User: A site that mixes exposed hydrophobic side chains, charged helical residues and a loop with accessible backbone poses a chemical problem: how does a binder cover the greasy parts without leaving polar groups unpaired? The target is a bacterial plasmid stabilization protein, and the binder is an antibody Fv.

Target sequence: MISLPHYTTQAAEDLKRIEKMTAQRILDKVDFYCRQSNPLHYAKKLTNFSGGRYRFRVGDYRVIFDLDERGNIIILVILTVRHRREAYD

Starting Fv: VH: QVQLVQSGGEVKKPGASVKVSCKASGYSFIVDVISWVRQAPGQGLEWMGWIIALFDKINYEQKFQGRVTMTTDTSTGTAYMELRSLTSDDTAVYYCARYHYNWQFMTIILYGPVWGQGTTVTVSS VL: DIQLTQSPDSLAVSLGERATINCKSSQSLFFSKDQKNQLAWYQQKPGQPPKLLIYWASTRASGVPDRFSGSGSGTDFTLTISSLQAEDVAVYYCQQAYGGTLTFGGGTKVDIK

Computed backbone of the complex, before any changes:
């Protein structure tokens, strides 16, 4: 079974505000990471949050995600490096 | 646990239009494929087209090109299919279905689809 | 446009016997980038939406009994029900997802003989 990313409403709204070609590149890279045998190899675990939150890096963007109880990747928000603090202060 | 809930059945006269809604709950479908399929009484499944809400990526089946419009309202999590210039041949149950989309390969992912309950549209004089 | 031709149109099989349904595509459904045949099999009972049985030609969906199996590659595909049960009376459809469309075969009605 392929590891499929799921996008929250907030992550979807973040994608709509990003320039189309950049948003396409983010989606492409997330699918690439999720297709790998160990997607978490490409992620960093975030220690400032209860529950195991992670991020993928795509250029100037951080893709913040959780794992659900079945191990599915749930994309929560998509931030630029300059806006990362607002989501996780 | 994604669910798709469709609008109620409709009776239409020839020449009218119908707009069927498909409301999703659970995760956002903005990056997913919403496919529309119909089934006339006693007949097989007929694919009509699909939409991905992100950037309004659309693919209509040739037979319906020019008569069908697929749209979404991402703020309410609702997809719509409008079919115009109805004839009795358009009498059918209309389904929506959500598929995942692989953005790396630009392919529709066949496993884990979620289907709406169907909407009966009857076109009669 | 990709055409899917199912055969037979209908099939009557004794309980416990094997049912075999064929689907032929007008062009290959093998997608080289993911190494998968872009073909699925669905079961539909009256008044219900279709239920996924098989995807990628041969992979059984979660919760589908092992009596259902899919085989084939490229243009020729087969759904097999190894020991037909009463609850398997339904219409079966193949579906392709190659080239960005999601068309169906014409369906095969399976009944108990």
């Amino acid at each position: 079974m392929i590891s499929l990313p799921h996008y929250t409403t907030q992550a979807a709204e973040d994608l709509k505000r990003i320039e189309k070609m950049t948003a396409q590149r983010i989606l492409d890279k997330v699918d690439f990471y999720c297709r790998q045998s160990n997607p978490l190899h490409y992620a960093k675990k975030l220690t400032n949050f209860s529950g195991g939150r992670y991020r993928f890096r795509v250029g100037d963007y951080r893709v913040i995600f959780d794992l659900d109880e079945r191990g599915n990747i749930i994309i929560l928000v998509i931030l630029t490096v300059r806006h990362r603090r607002e989501a996780y202060d | 646990q994604v669910q798709l809930v469709q609008s109620g059945g409709e009776v239409k006269k020839p020449g009218a239009s119908v707009k069927v809604s498909c409301k999703a709950s659970g995760y956002s479908f903005i990056v997913d494929v919403i496919s529309w399929v119909r089934q006339a009484p006693g007949q097989g499944l007929e694919w009509m087209g699909w939409i991905i809400a992100l950037f309004d990526k659309i693919n209509y089946e040739q037979k319906f090109q020019g008569r069908v419009t697929m749209t979404t309202d991402t703020s309410t999590g609702t997809a719509y299919m409008e079919l115009r210039s109805l004839t009795s041949d358009d009498t059918a149950v209309y389904y929506c279905a959500r598929y995942h989309y692989n953005w790396q390969f630009m392919t529709i992912i066949l496993y884990g689809p979620v289907w709406g309950q169907g909407t009966t549209v009857t076109v009669s004089s | 446009d990709i055409q899917l031709t199912q055969s037979p149109d209908s099939l009557a099989v004794s309980l416990g016997e094997r049912a075999t349904i064929n689907c032929k595509s007008s062009q290959s459904l093998f997608f080289s980038k993911d190494q998968k045949n872009q073909l699925a099999w669905y079961q539909q009972k009256p008044g219900q939406p279709p239920k996924l049985l098989i995807y990628w030609a041969s992979t059984r969906a979660s919760g589908v009994p092992d009596r259902f199996s899919g085989s084939g590659s490229g243009t020729d595909f087969t759904l097999t029900i190894s020991s037909l049960q009463a609850e398997d009376v339904a219409v079966y459809y193949c579906q392709q997802a190659y080239g960005g469309t999601l068309t169906f075969g014409g369906g095969t009605k399976v009944d108990i003989k």

Reply: The starting model relies mostly on the heavy chain's CDR loops, while light W56 rests against target I2. Numbering runs sequentially along each chain, not by an antibody scheme. Every structure and outcome here comes from computation, with no experiment behind it. Each design is compared with the reference, the best so far.

User: What does light K33->Q do? This CDR-L1 lysine has no stable contact with the target.

Reply: Predicted affinity is essentially unchanged, so the starting Fv remains the reference. The glutamine finds no partner either, which probably explains why removing the charge matters little.

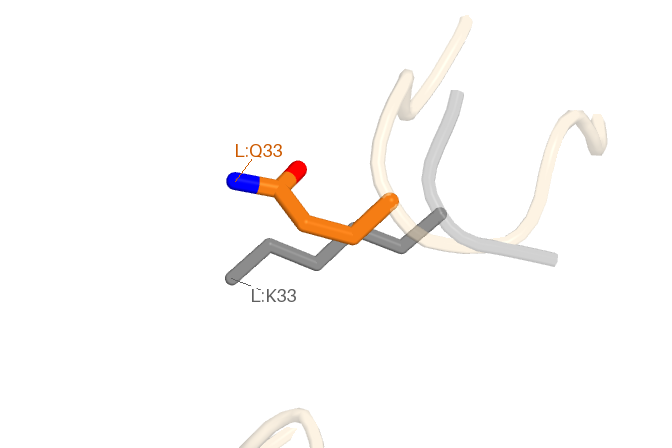
Light K33->Q, with the old side chain gray and the new one orange; target residues, blue in close-ups, are too distant to appear here. Here and below, any dashes link polar atoms that lie close in one sampled model; the text counts only contacts that most of the models share.

User: Heavy M106, in CDR-H3, only grazes target Q24. What about heavy M106->R?

Reply: Predicted affinity rises, and this design becomes the reference. The arginine forms a salt bridge with target D28, while heavy Y111 loses contact with target I2. The likely gain comes from turning an underused position into a long, positive partner for an acidic helix residue.

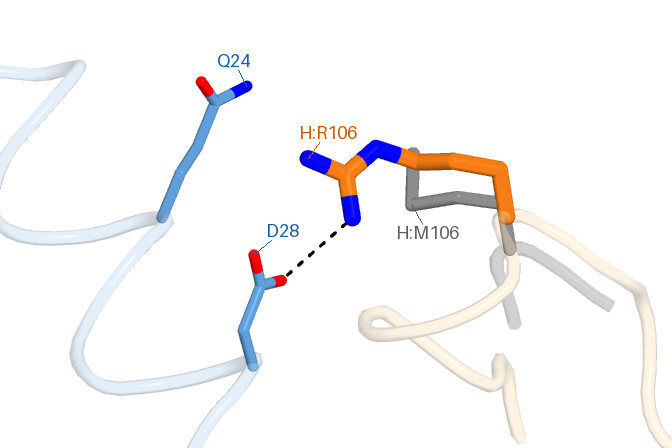
Heavy M106->R beside target Q24 and D28.

User: How does heavy L54->T + Y101->W + Y111->L fare? Heavy L54, in CDR-H2, lies against target L15 and K16. In CDR-H3, Y101 brushes target D31 and Y111 covers target L4.

Reply: It is predicted to bind far worse and is dropped. Neither heavy T54 nor L111 holds a target contact, and W101 still only brushes target D31, although heavy F55 picks up target L27. Lost hydrophobic packing is a plausible cause, but this design cannot separate the three mutations.

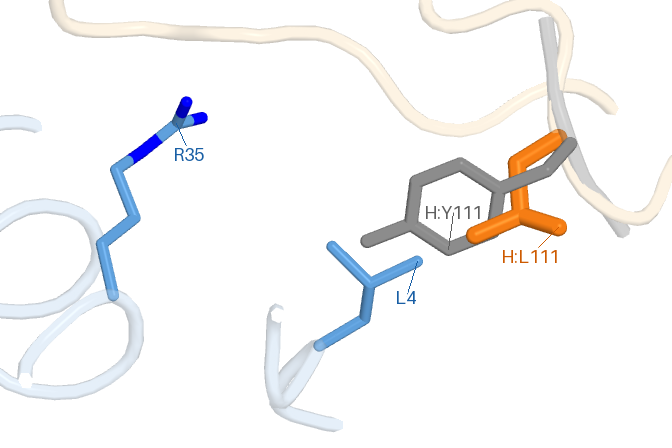
Heavy Y111->L with target L4 and R35.

User: And heavy F55->M? In the reference, this CDR-H2 ring sits against target K20 and Q24.

Reply: The swap is predicted to be tolerated, with no clear gain, so the reference stays. Methionine touches the same residues, while heavy Q104 meets target D28 and heavy Y111 regains target I2. An aromatic ring seems unnecessary here.

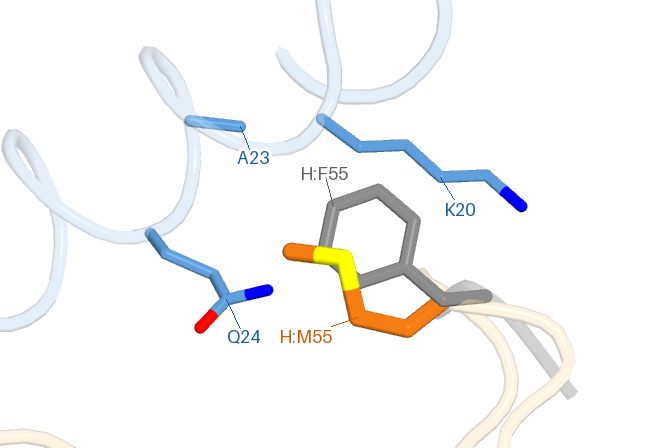
Heavy F55->M near target K20, A23 and Q24.

User: Heavy S28, in CDR-H1, makes a main-chain hydrogen bond to the backbone of target Y7. What happens with heavy S28->R?

Reply: That mutation is expected to hurt and is not kept. The backbone bond disappears, and the arginine merely skims target T9. Heavy Y27 also loses target H6 and I74, and heavy V31 loses target L27. The longer side chain may shift the whole loop, which would explain how a side-chain change breaks a backbone interaction.

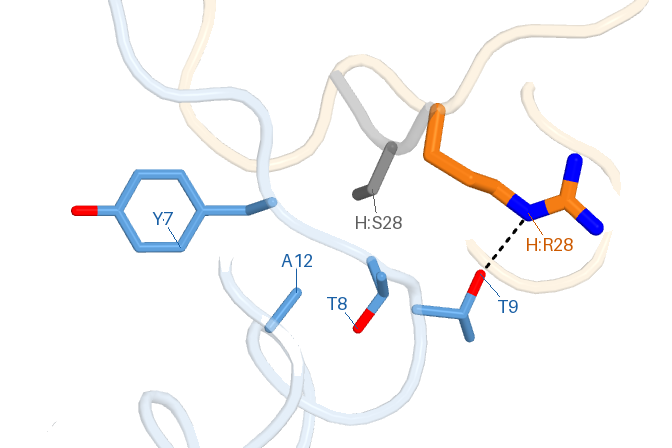
Heavy S28->R with target Y7, T8, T9 and A12.

User: What about heavy V31->A, where the CDR-H1 valine nestles against target Y7 and L27?

Reply: Predicted affinity holds about level, and the reference keeps valine. Alanine retains target Y7 but gives up L27, which heavy L54 now touches. That substitute contact may offset the loss.

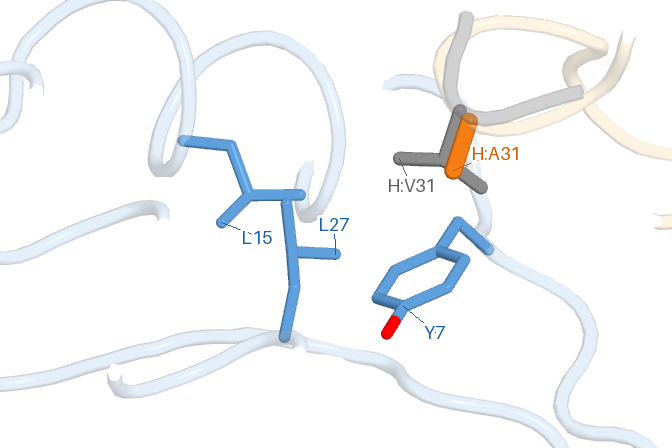
Heavy V31->A among target Y7, L15 and L27.

User: Heavy Y111 covers target L4. How does heavy Y111->T compare?

Reply: It performs about the same in silico and is not adopted. Threonine hardly reaches target L4, suggesting that the ring's packing contributes little, perhaps because heavy H100 also covers that leucine.

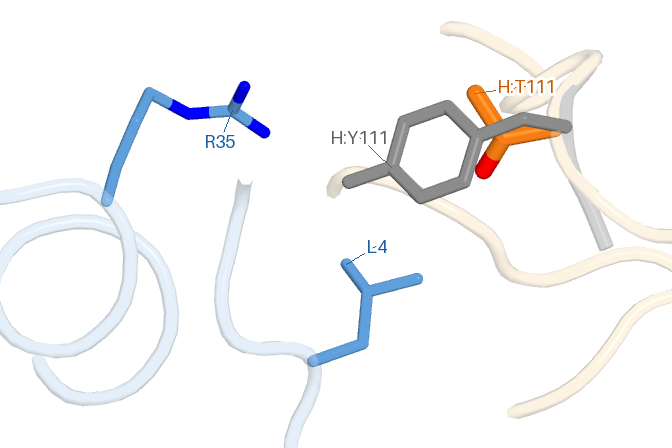
Heavy Y111->T with target L4 and R35.

User: Back at the valine touching target Y7 and L27, what does heavy V31->W do?

Reply: Predicted affinity falls sharply, so valine stays. The model cannot place this complex reliably, leaving no new contacts to interpret. Since alanine is tolerated, a reasonable guess is that tryptophan is too large for the space.

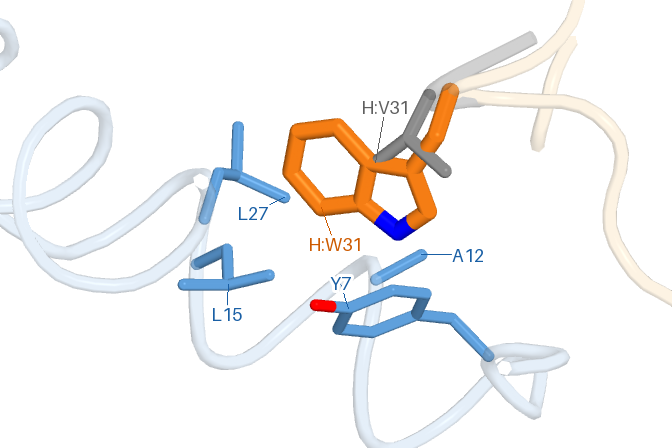
Heavy V31->W with target Y7, A12, L15 and L27.

User: Heavy I30, in CDR-H1, leans on target A12 and K16. What follows from heavy I30->R?

Reply: The design underperforms in silico and is set aside. Arginine keeps target A12 and forms a salt bridge with target E13. However, heavy S28 loses its backbone bond to target Y7, and heavy T74, in the framework, loses its hydrogen bond to target K16. The new charge pair apparently cannot repay the disturbance around it.

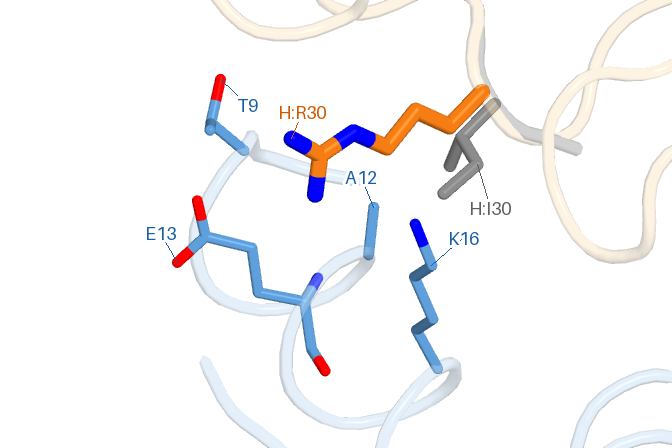
Heavy I30->R near target T9, A12, E13 and K16.

User: What about heavy F55->L, replacing the ring against target K20 and Q24?

Reply: It is predicted to bind better, and heavy L55 joins R106 in the new reference. Leucine keeps only target Q24, which heavy R106 now touches and hydrogen-bonds to as well. Methionine is neutral here, so removing the ring is not enough. Leucine's compact, branched shape may let the neighboring loops settle better around target Q24.

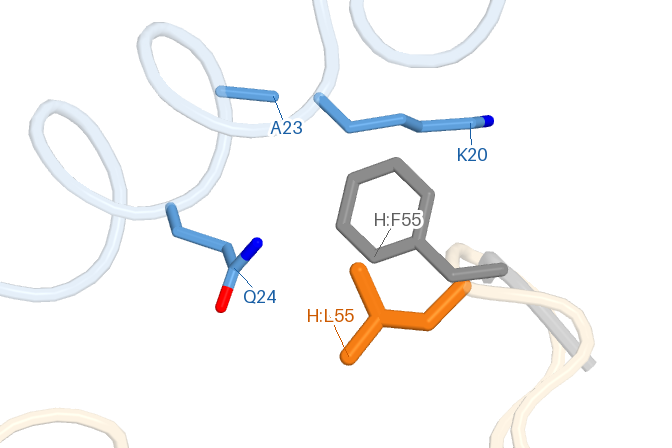
Heavy F55->L near target K20, A23 and Q24.

User: Consider heavy S28->T + I30->F + N102->I. Heavy S28 pairs with the backbone of target Y7, heavy I30 touches target A12 and K16, and heavy N102, in CDR-H3, hydrogen-bonds to target R35.

Reply: The combination is predicted to be damaging, and the reference stands. Heavy T28 bonds to the backbone of target Y7, but the main-chain pairing is gone. Heavy F30 lies on target T9 and A12, and heavy I102 touches target R35 without a hydrogen bond. Gains elsewhere, including a salt bridge from heavy R106 to target D28, come with losses such as heavy V31 on target L27. Poorer hydrogen bonding may be responsible, though no single mutation can be blamed.

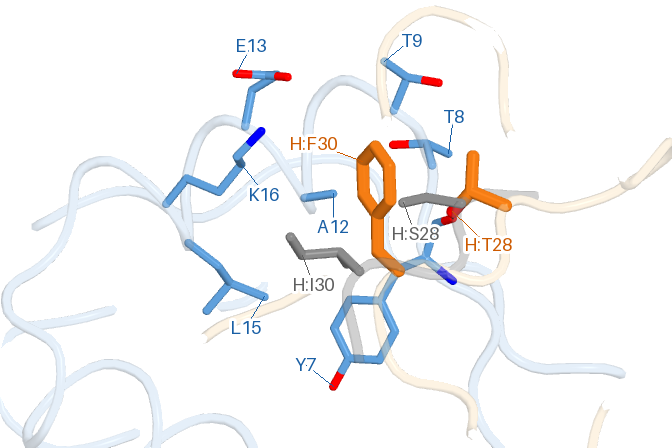
Heavy I30->F + S28->T with target residues including Y7, T9, A12 and K16.

User: How about heavy Y27->R + V31->I + L55->Q? Heavy Y27, in CDR-H1, contacts target H6, Y7 and I74, heavy V31 meets target Y7 and L27, and heavy L55 meets target Q24.

Reply: Predicted affinity falls a long way, and none of these is kept. Heavy R27 retains only target H6, while heavy I31 preserves the valine's contacts. Heavy Q55 touches target K20 and Q24, hydrogen-bonding to Q24 and to the K20 backbone. Losses elsewhere include the backbone pairing of heavy S28. Removing the tyrosine may unseat CDR-H1, but its effect is not isolated.

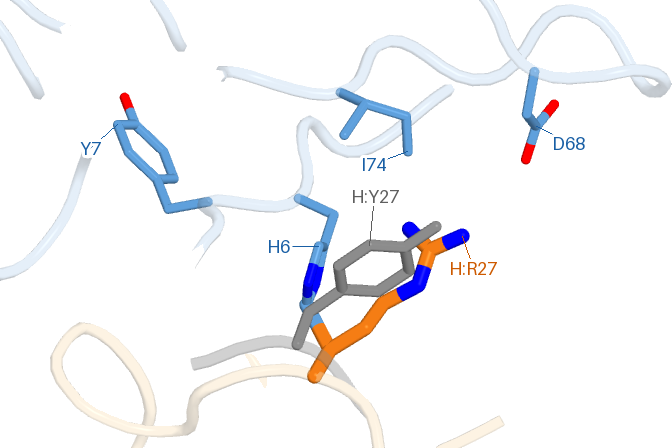
Heavy Y27->R with target H6, Y7, D68 and I74.

User: Heavy L54 now touches target L15, and its backbone hydrogen-bonds to target K20. What does heavy L54->I change?

Reply: Very little in predicted affinity, so leucine remains. Isoleucine contacts target L15 and L27 without that hydrogen bond, and heavy D56 forms a salt bridge with target K20. Either aliphatic shape seems to suit this hydrophobic patch.

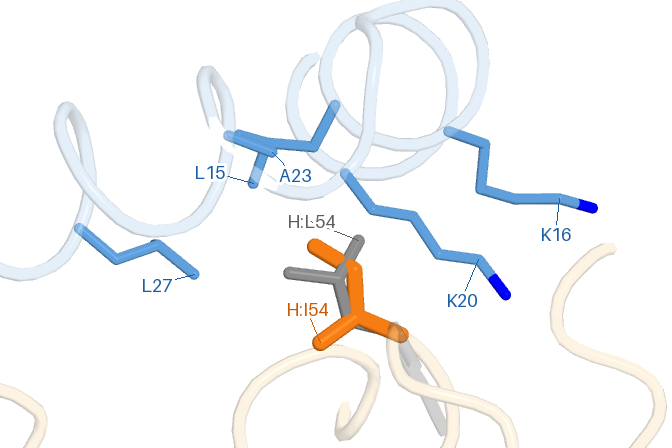
Heavy L54->I among target L15, K16, K20, A23 and L27.

User: And heavy S28->Y, at the serine paired with the backbone of target Y7?

Reply: This is expected to hurt badly and is discarded. The pairing vanishes, and tyrosine makes only glancing contact with target Y7 and T9. Heavy L55 gains target K20, but heavy V31 loses target L27 and heavy R106 loses its hydrogen bond to target Q24. As with arginine, bulk probably keeps the backbones apart.

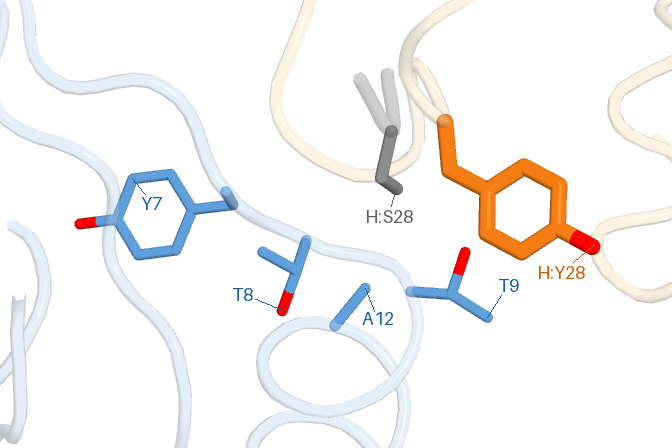
Heavy S28->Y with target Y7, T8, T9 and A12.

User: Heavy D56, in CDR-H2, scarcely reaches target K16. What is predicted for heavy D56->V?

Reply: It is predicted to bind worse, so aspartate stays. Valine just grazes target K20, and heavy Q104 loses a hydrogen bond to target R35. The local contacts do not explain the result, though a negative charge near those target lysines may help at a distance.

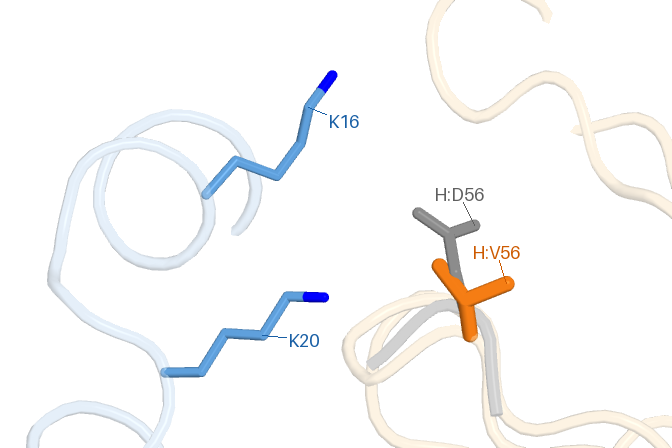
Heavy D56->V near target K16 and K20.

User: What about heavy H100->Y? This CDR-H3 histidine rests on target L4.

Reply: The change is predicted to be neutral and is not carried forward. Tyrosine rests on the same leucine, so either ring appears to supply an adequate surface.

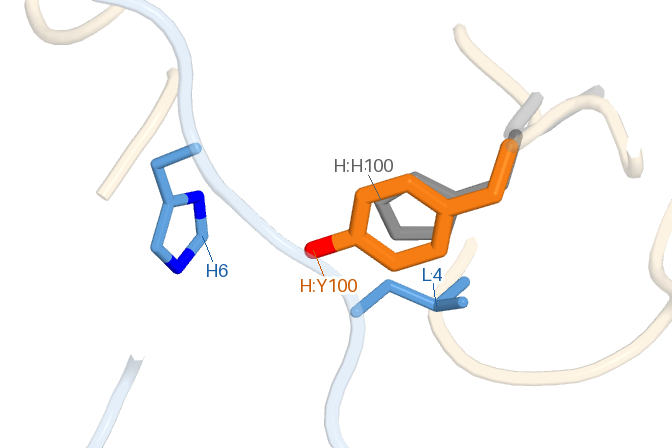
Heavy H100->Y beside target L4 and H6.

User: How does heavy N102->S + heavy Q104->L + light Y98->L do? Both heavy residues hydrogen-bond to target R35, and heavy Q104 also touches target F32. Light Y98, in CDR-L3, has no lasting target contact.

Reply: It outperforms the reference in silico and takes its place. Heavy S102 hydrogen-bonds to target D31 and R35. Heavy L104 lies against target D31 and F32, with its backbone bonded to D31, while light L98 remains unengaged. Heavy F105 gains target R35, heavy R106 trades target Q24 for the D28 salt bridge, and heavy W103 loses its packing against target D31. CDR-H3 plausibly fits the helix's mix of polar and greasy groups better, but the credit belongs to the set.

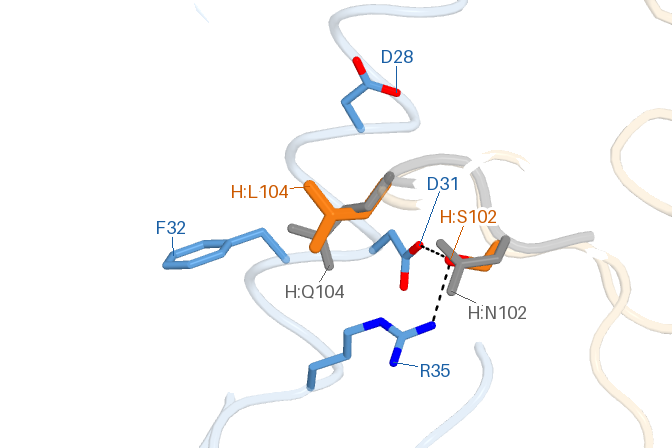
Heavy Q104->L + N102->S with target D28, D31, F32 and R35.

User: Heavy W103, in CDR-H3, covers target Q24 and L27, and its backbone bonds to target D31. What does heavy W103->Y do?

Reply: Predicted affinity barely moves, and the reference keeps tryptophan. Tyrosine preserves the backbone bond and touches target L27 and D28, while heavy R106 loses its salt bridge. A smaller aromatic seems able to do much the same job.

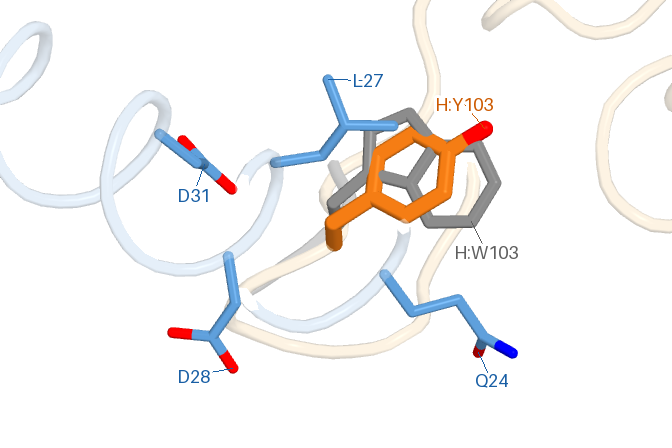
Heavy W103->Y with target Q24, L27, D28 and D31.

User: Which design comes out best overall?

Reply: The one carrying heavy F55->L + N102->S + Q104->L + M106->R, together with light Y98->L. It is predicted to bind far better than the starting Fv, and its interface is modelled with confidence.

Final Fv: VH: QVQLVQSGGEVKKPGASVKVSCKASGYSFIVDVISWVRQAPGQGLEWMGWIIALLDKINYEQKFQGRVTMTTDTSTGTAYMELRSLTSDDTAVYYCARYHYSWLFRTIILYGPVWGQGTTVTVSS VL: DIQLTQSPDSLAVSLGERATINCKSSQSLFFSKDQKNQLAWYQQKPGQPPKLLIYWASTRASGVPDRFSGSGSGTDFTLTISSLQAEDVAVYYCQQALGGTLTFGGGTKVDIK

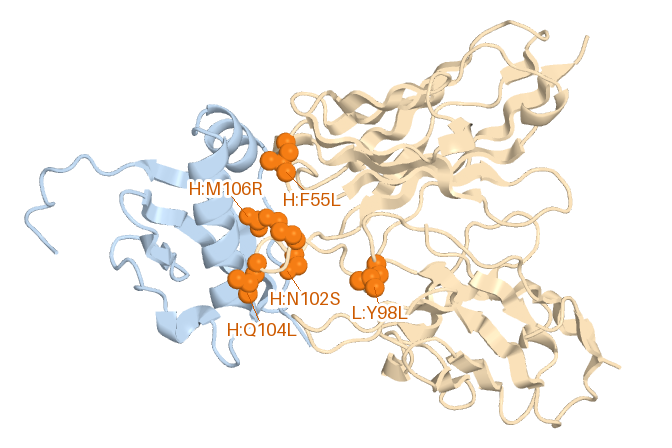
The whole final complex, with the target pale blue, the binder pale orange and side chains that differ from the start as orange spheres.

User: What does this target want from a binder?

Reply: The predictions favor a CDR-H1 that lies close against the target's N-terminal loop. That means keeping the ring of heavy Y27 over target H6, Y7 and I74, the small heavy S28 paired with the backbone of target Y7, the aliphatic heavy I30, and a small hydrophobic residue at heavy 31. In CDR-H2, they favor leucine or isoleucine at heavy 54 against target L15, leucine at heavy 55 against target Q24, and the acidic heavy D56.

In CDR-H3, they favor an aromatic at heavy 103 over target L27 and arginine at heavy 106 near target D28. A small polar heavy S102 and a hydrophobic heavy L104, supported only as part of a combination, engage target D31, F32 and R35. Heavy 100 and 111, beside target L4, appear more forgiving.

The predictions argue against bulk at heavy 28 or 31, and against new polar contacts that come at the cost of the backbone pairing with target Y7.